Side-chain replacements in a minibinder against a Truepera antitoxin

The target was an antitoxin from Truepera, or possibly one domain of it. The site comprised an exposed β-strand edge and an adjoining helical surface, and the binder was a 94-residue miniprotein. All structures and binding effects described here came from computation, not from measurement.

Target sequence: MKRVGVREFKTKATALIAEERALVIEKHGKPVGFYIPLQQKDKAKAREAAERLEQALAGILQRTGLTREEFEQAWDEAGRHGA

Starting binder sequence: QSLLEELLSSKSLRKLLKEKKPDDPEVISLMEEIIEMYINMRQIVSAFSGSSSKKIKKLKKRAEYIGKFLIEFAKEVRKKKGSPFSIIFEEDLQ

Structure prediction before any mutation:
Amino acid sequence: MKRVGVREFKTKATALIAEERALVIEKHGKPVGFYIPLQQKDKAKAREAAERLEQALAGILQRTGLTREEFEQAWDEAGRHGA
Amino acid sequence: QSLLEELLSSKSLRKLLKEKKPDDPEVISLMEEIIEMYINMRQIVSAFSGSSSKKIKKLKKRAEYIGKFLIEFAKEVRKKKGSPFSIIFEEDLQ
Repeated sequence: MKRVGVREFKTKATALIAEERALVIEKHGKPVGFYIPLQQKDKAKAREAAERLEQALAGILQRTGLTREEFEQAWDEAGRHGA
Repeated sequence: QSLLEELLSSKSLRKLLKEKKPDDPEVISLMEEIIEMYINMRQIVSAFSGSSSKKIKKLKKRAEYIGKFLIEFAKEVRKKKGSPFSIIFEEDLQ
């Protein structure tokens, strides 16, 4: 994920927002926030999004040591409590 | 091992933040993957808006839960550290 300083984010906000990318916002090399872009409706972008979703999920499973089944079960439990 | 389960559970956010700092590289890296997952879930749901598919409805529900989790994570980090921590959604800048 792209990292930007708080000062750069304030100065270049319009250009950074136009990039449609998630950002880590840092102050003195420490994370102080995230920027989450608005996703546009597009079927071509949906196929790319599906590929990136699977990559992000694989990264989560690798970092946590969970199997896909365990992750899906944890997700379903959280959804029931949050519903 | 069960870090994701703890992060996805609202009652577990406080437990996780007691054990690790929010600027811990492990926490940040996991948050980056969760945000990537969230953005791509939202994009798929948006591309198929109005679909009656059970898969799309489930994906939408999951994305909404992650959005709520991200807001709660930022609140808990801010409370614990006393420092500003923000999650900025583009739609809130309109």

The binder's third helix ran across the site, flanked by its first and fourth helices, while its C-terminal strand paired with target residues Val32 to Ile36. Each variant was compared with the working design, initially the starting binder, and its replacements were carried forward only if predicted binding improved.

Taken together, I28V/M41F/L93Q appeared to disfavor predicted binding strongly. Binder Ile28 had rested on target Pro31, Met41 on target Leu53 and Trp75, and Leu93 on target Ile17. No reliable complex was obtained, so the damage could not be traced to any one site.

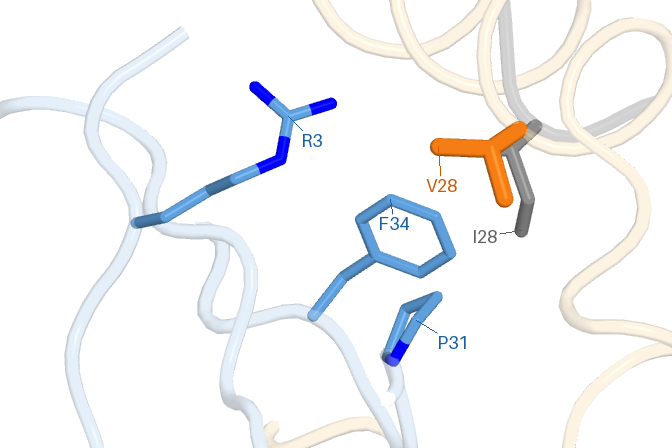
I28V near target Arg3, Pro31 and Phe34, with the old side chain in gray, the new one in orange and target residues in blue. Only one of the repeated predictions is pictured each time, with dashes for its possible hydrogen bonds; the text counts only contacts that most of the models share.

With L4M/Q43S/Y65F, modelled binding held steady. In the binder's third helix, the short Ser43 kept target Gln39 but gave up Lys45 and Ala49. Binder Met4 traded target Leu66 for Trp75, and Phe65 still lay against target Ala78, suggesting that the tyrosine hydroxyl was dispensable.

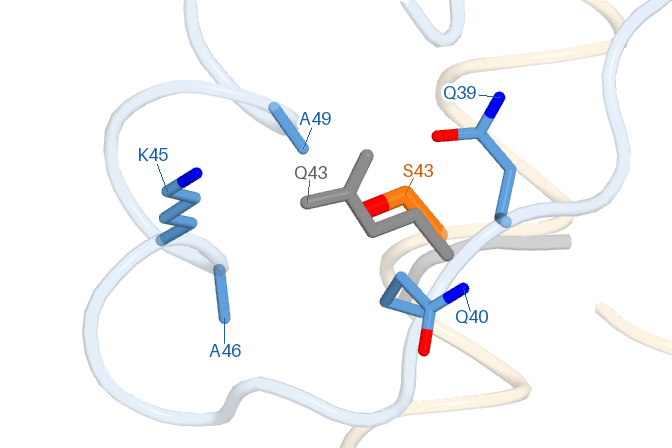
Q43S beside target Gln39, Lys45 and Ala49.

The R62K/E90I/E91D variant was predicted to bind far worse. Binder Glu90, just beyond the strand, had contacted target Ile17, Tyr35, Pro37 and Leu38 and hydrogen-bonded to Tyr35 and the backbone; isoleucine merely grazed target Ile36. Binder Lys62 kept a salt bridge to target Glu72 but not Asp76, while Asp91 settled against target Leu38. Either loss could have been costly.

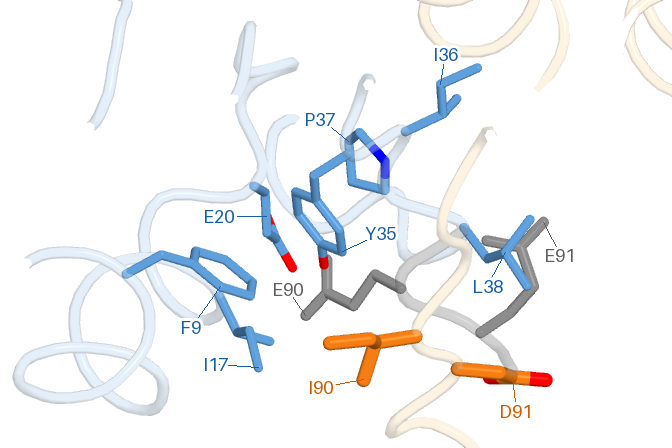
E90I and E91D near target Ile17, Tyr35, Ile36 and Leu38.

R62A/L70I/I88V was expected to associate much less readily than the working design. Alanine at binder position 62, in the fourth helix, still touched target Trp75 but could form neither salt bridge. Binder Val88 preserved strand pairing without reaching target Phe9, and position 70 remained marginal. The lost charge pairs were a plausible cause.

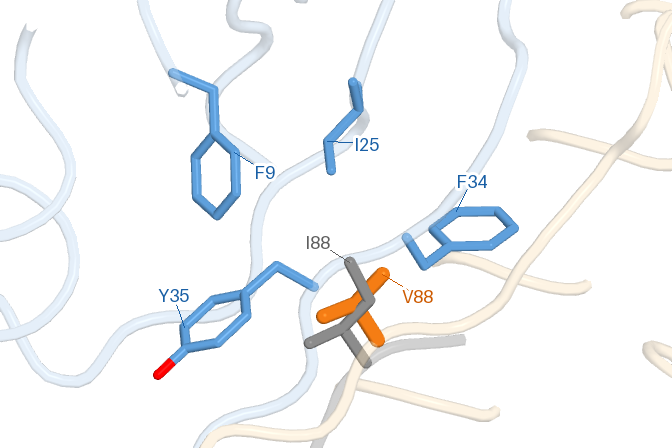
I88V beside target Phe9, Phe34 and Tyr35.

With S2N/R42E/E90R in place, the binder underperformed the working design in the prediction. Binder Arg90 retained glutamate's packing but not its hydrogen bonds to target Tyr35 and the Leu38 backbone, suggesting that length alone was insufficient. Binder Glu42 met target Gln39, Asn2 made no lasting contact, and the bridge from binder Lys58 to target Asp76 disappeared.

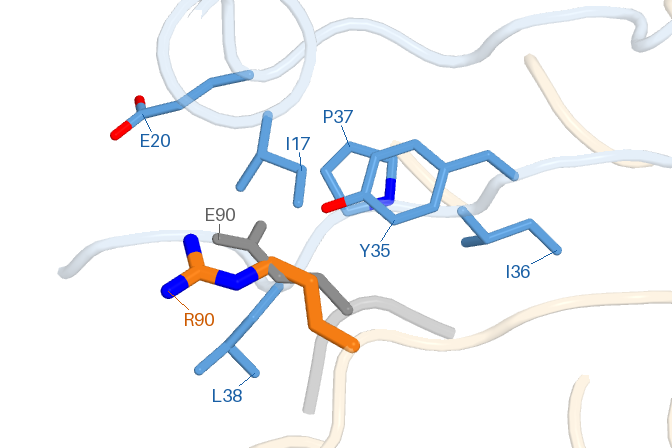
E90R near target Ile17, Tyr35 and Leu38.

As a set, L3M/S46G/Y65H appeared neutral for computed binding. Binder His65 exchanged contact with target Ala78 for Gly79 and a hydrogen bond to the Trp75 backbone, perhaps an even trade. Binder positions 3 and 46 had little contact before or after.

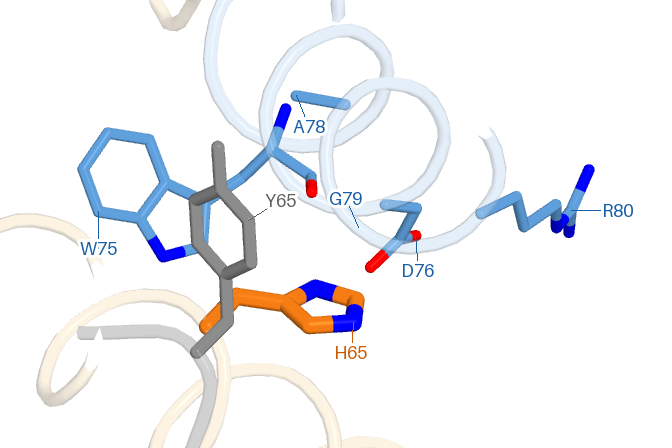
Y65H beside target Trp75, Ala78 and Gly79.

When I35A/I44A/E90I was tried, modelled binding dropped sharply, and no dependable pose emerged. Binder Ile35 had covered target Met1, Phe34 and Ile36, and Ile44 had covered target Ala49 and Ala50. Alanines would strip nonpolar surface from the third helix, while the glutamate's side-chain hydrogen bonding was also removed.

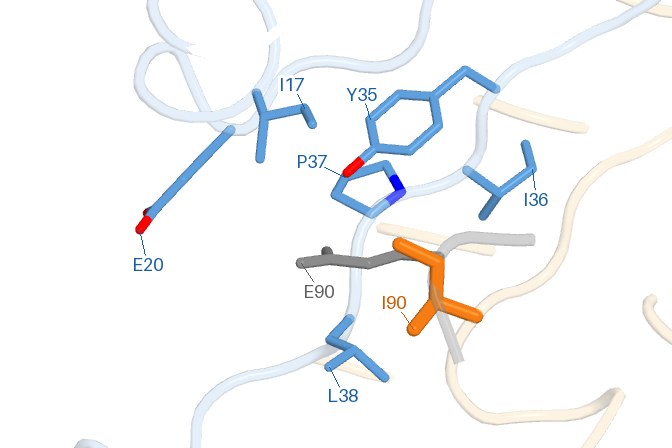
E90I near target Tyr35, Pro37 and Leu38.

The predicted binding of I66V/E90L/E91Q was judged worse. Binder Leu90 lay against target Tyr35 and Leu38 but made none of glutamate's hydrogen bonds, and the pairing of binder Ser86 with target Phe34 was lost. Binder Val66 kept target Trp75 and Gln91 gained target Leu38, so loosened strand pairing seemed the likelier explanation.

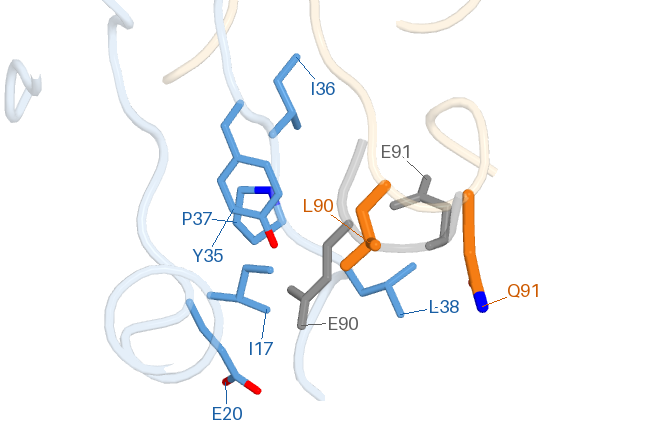
E90L and E91Q near target Tyr35, Ile36 and Leu38.

In the model, I28R/L59F/P84V associated far less readily than the working design. Binder Arg28 still touched target Pro31 but brought positive charge near target Arg3 and Lys30. Binder Phe59 gained target Leu53, Val84 stayed peripheral, and the third helix lost contacts with target Met1, Phe34 and Pro37. Repulsion may have contributed, although the contacts did not establish it.

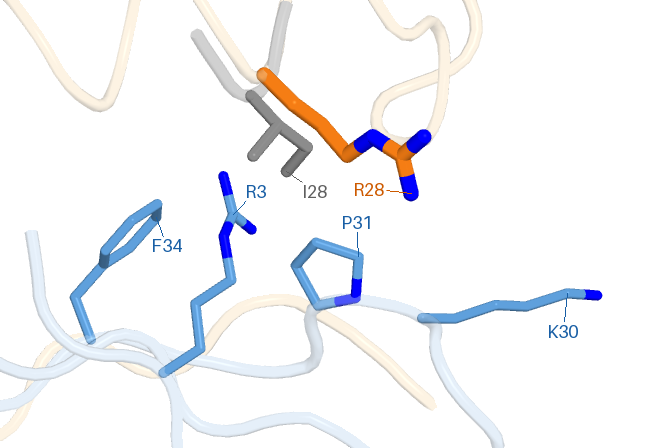
I28R among target Arg3, Lys30, Pro31 and Phe34.

Carrying I28L/Q43D/F85K, the binder fell far short of the working design in predicted binding. Binder Phe85 had spanned target Val32, Gly33 and Phe34; lysine shifted toward Pro31 and left the latter two, probably sacrificing useful aromatic packing. Binder Asp43 moved from target Gln39, Lys45 and Ala49 to Gln40, while Leu28 added target Phe34.

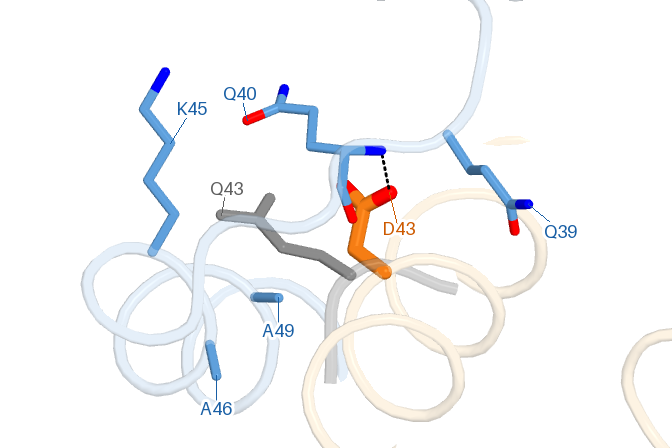
Q43D near target Gln39, Gln40, Lys45 and Ala49.

In combination, E32L/M37Y/I88Y appeared to leave predicted binding unchanged. Binder Leu32 gave up the salt bridge to target Arg3 but lay on Val24 and Phe34. Binder Tyr37 stayed among the target's nonpolar helical residues, exchanging Trp75 for Leu57. Binder Tyr88 lost its backbone hydrogen bonds to the target strand, and the contacts did not explain why this was tolerated.

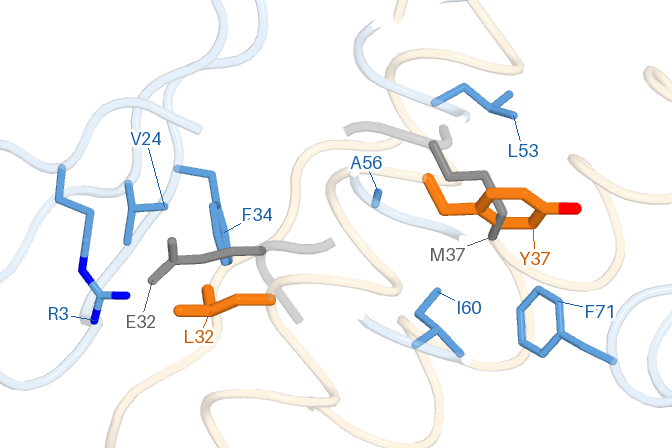
M37Y and E32L with target Arg3, Val24, Phe34, Leu53, Ile60 and Phe71.

With I28K/I34G/N40I, computed binding fell steeply and the binder could not be placed reliably. Binder Ile34 had contacted target Ile60, and Asn40 had fitted against target Ala49, Arg52 and Leu53. Glycine removes a side chain and tends to destabilize helices, but the branched Ile40 or charged Lys28 could also have been responsible.

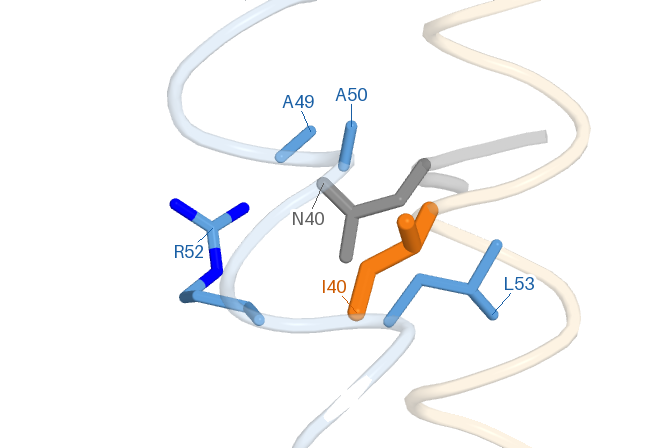
N40I beside target Ala49, Arg52 and Leu53.

The L4N/E36L/E91M variant was judged equivalent in predicted binding. Binder Asn4 abandoned leucine's contacts with target Leu66 and Phe71, while Leu36 gained target Met1 and Met91 only brushed target Leu38. Either the original leucine contributed little or the new contact compensated.

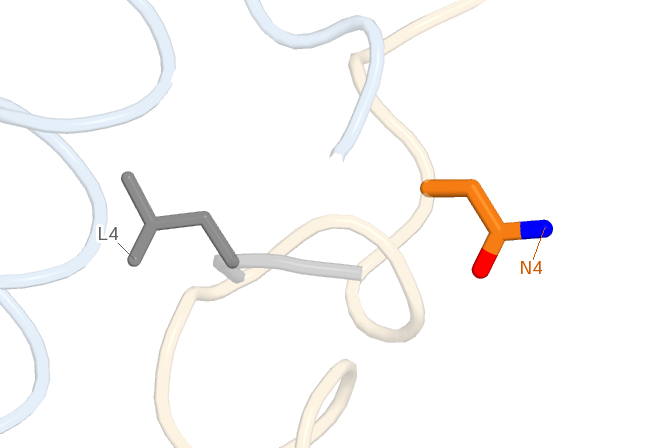
L4N, with the old binder laid onto the new pose and no target residue close enough to be drawn.

Q1I/I28L/K58M was predicted to associate less readily than the working design. Binder Met58, being uncharged, lost the salt bridge to target Asp76, which may have outweighed a new backbone hydrogen bond from binder Ile1 to target Thr64. Binder Leu28 kept the contact with target Pro31.

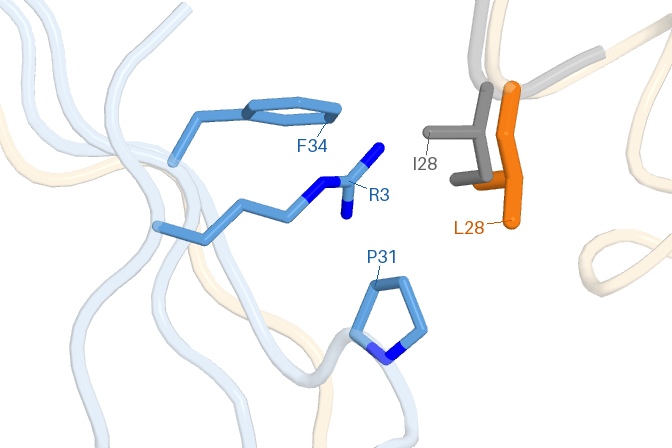
I28L near target Arg3, Pro31 and Phe34.

With Q43F/F89V/E91V, the modelled binder underperformed the working design. Binder Phe43 lost the hydrogen bond to the target Lys45 backbone and lay among target Asp42, Lys43 and Lys45. Since serine had also lost that bond without a net penalty, a ring in charged surroundings was the more plausible problem. Binder Val89 kept target Ile36, though neighboring Ile87 lost it, and Val91 remained marginal.

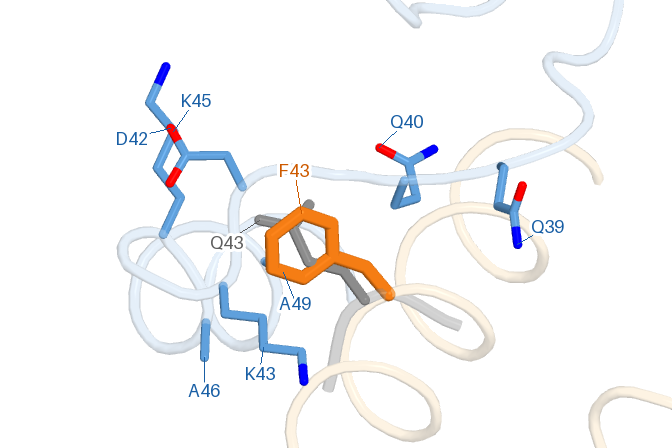
Q43F among target Asp42, Lys43, Lys45 and Ala49.

Jointly, S49Q/R62Y/I88S appeared to disfavor computed binding markedly. Binder Tyr62 touched target Trp75 but bridged neither Glu72 nor Asp76. Binder Ser88 retained strand pairing without side-chain packing, and Gln49 lost serine's hydrogen bond to target Lys41. As with the other replacements of binder Arg62, lost charge pairing was a likely contributor.

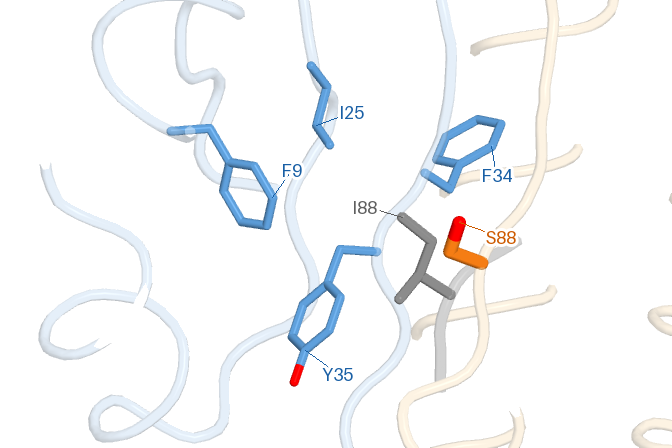
I88S beside target Phe9, Phe34 and Tyr35.

When L3F/E33D/I34F was tried, modelled binding rose, and this became the working design. Binder Leu3 had only skimmed target Thr64, whereas Phe3 lay against target Phe71, Ala74, Trp75 and Ala78. Binder Phe34 kept target Ile60 and also reached Phe71, while Asp33 preserved the salt bridge to target Arg63 and added Gly59. Fuller coverage of the nonpolar helical surface probably helped, though no replacement was tested alone.

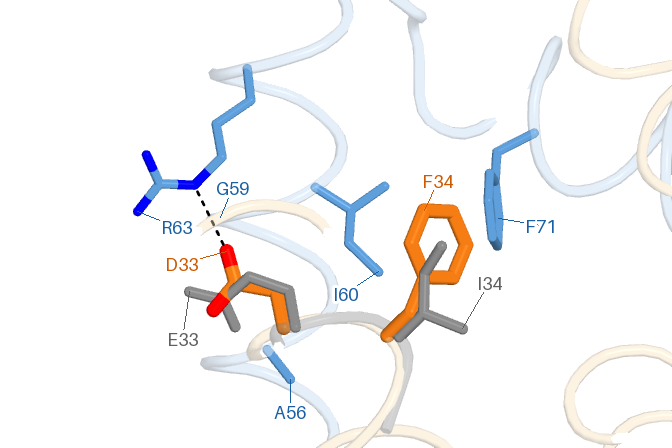
E33D and I34F near target Gly59, Ile60, Arg63 and Phe71.

Against this new working design, S9K/I35V/S46V was predicted to bind better and was carried forward. Binder Val35 kept isoleucine's contacts with target Met1, Phe34 and Ile36. Binder Val46 exchanged serine's hydrogen bonds to the target Gln40 and Lys41 backbone for packing along Gln39 to Lys41, and Lys9 made no persistent contact. Binder Arg62 gained a hydrogen bond involving the backbone with target Trp75. These changes did not clearly explain the gain.

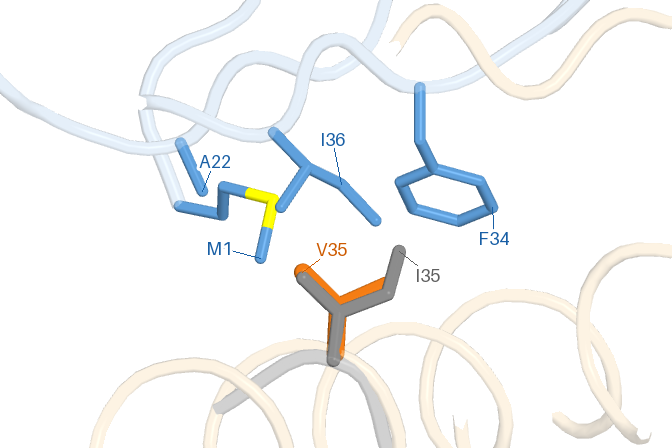
I35V beside target Met1, Phe34 and Ile36.

The best design overall therefore carried L3F/S9K/E33D/I34F/I35V/S46V. It was predicted to bind far better than the starting binder, with a confidently modelled interface.

Final binder sequence: QSFLEELLKSKSLRKLLKEKKPDDPEVISLMEDFVEMYINMRQIVVAFSGSSSKKIKKLKKRAEYIGKFLIEFAKEVRKKKGSPFSIIFEEDLQ

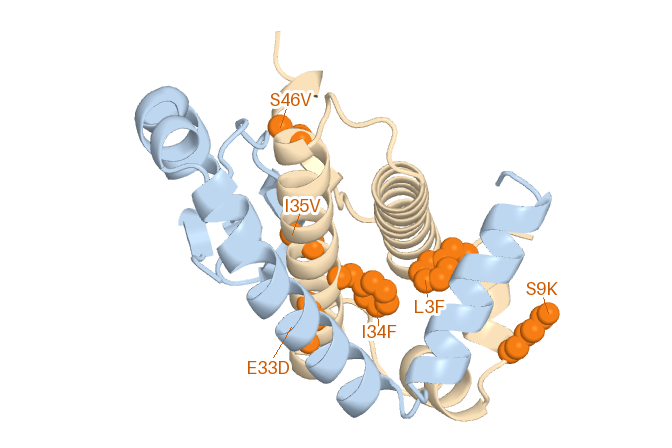
The final complex, with the target in pale blue, the binder in pale orange and the side chains that differ from the start as orange spheres.

Because replacements came in groups, the preferences of this target remain inferences. The predictions favored large nonpolar side chains over target Leu53, Ile60, Phe71 and Trp75, supplied by binder Phe3, Phe34, Met37 and Met41. Against the target's strand they favored backbone pairing through binder residues 86 to 90, with aromatic Phe85 and branched aliphatic Val35 alongside. The favored polar contacts came from binder Arg62, bridging target Glu72 and Asp76, from Glu90, hydrogen-bonding to target Tyr35 and the Leu38 backbone, and from an acid at position 33 facing target Arg63.

Every variant that replaced binder Arg62, Glu90 or Ile28 had weaker predicted binding, although the contacts gave no clear reason for the isoleucine. The predictions also argued against very small side chains at binder positions 34, 35 and 44, lysine at 85, and aspartate or phenylalanine at 43. They left more freedom at binder positions 4 and 65, and favored filling the nonpolar helical surface while preserving the charge pairs and hydrogen bonds around it.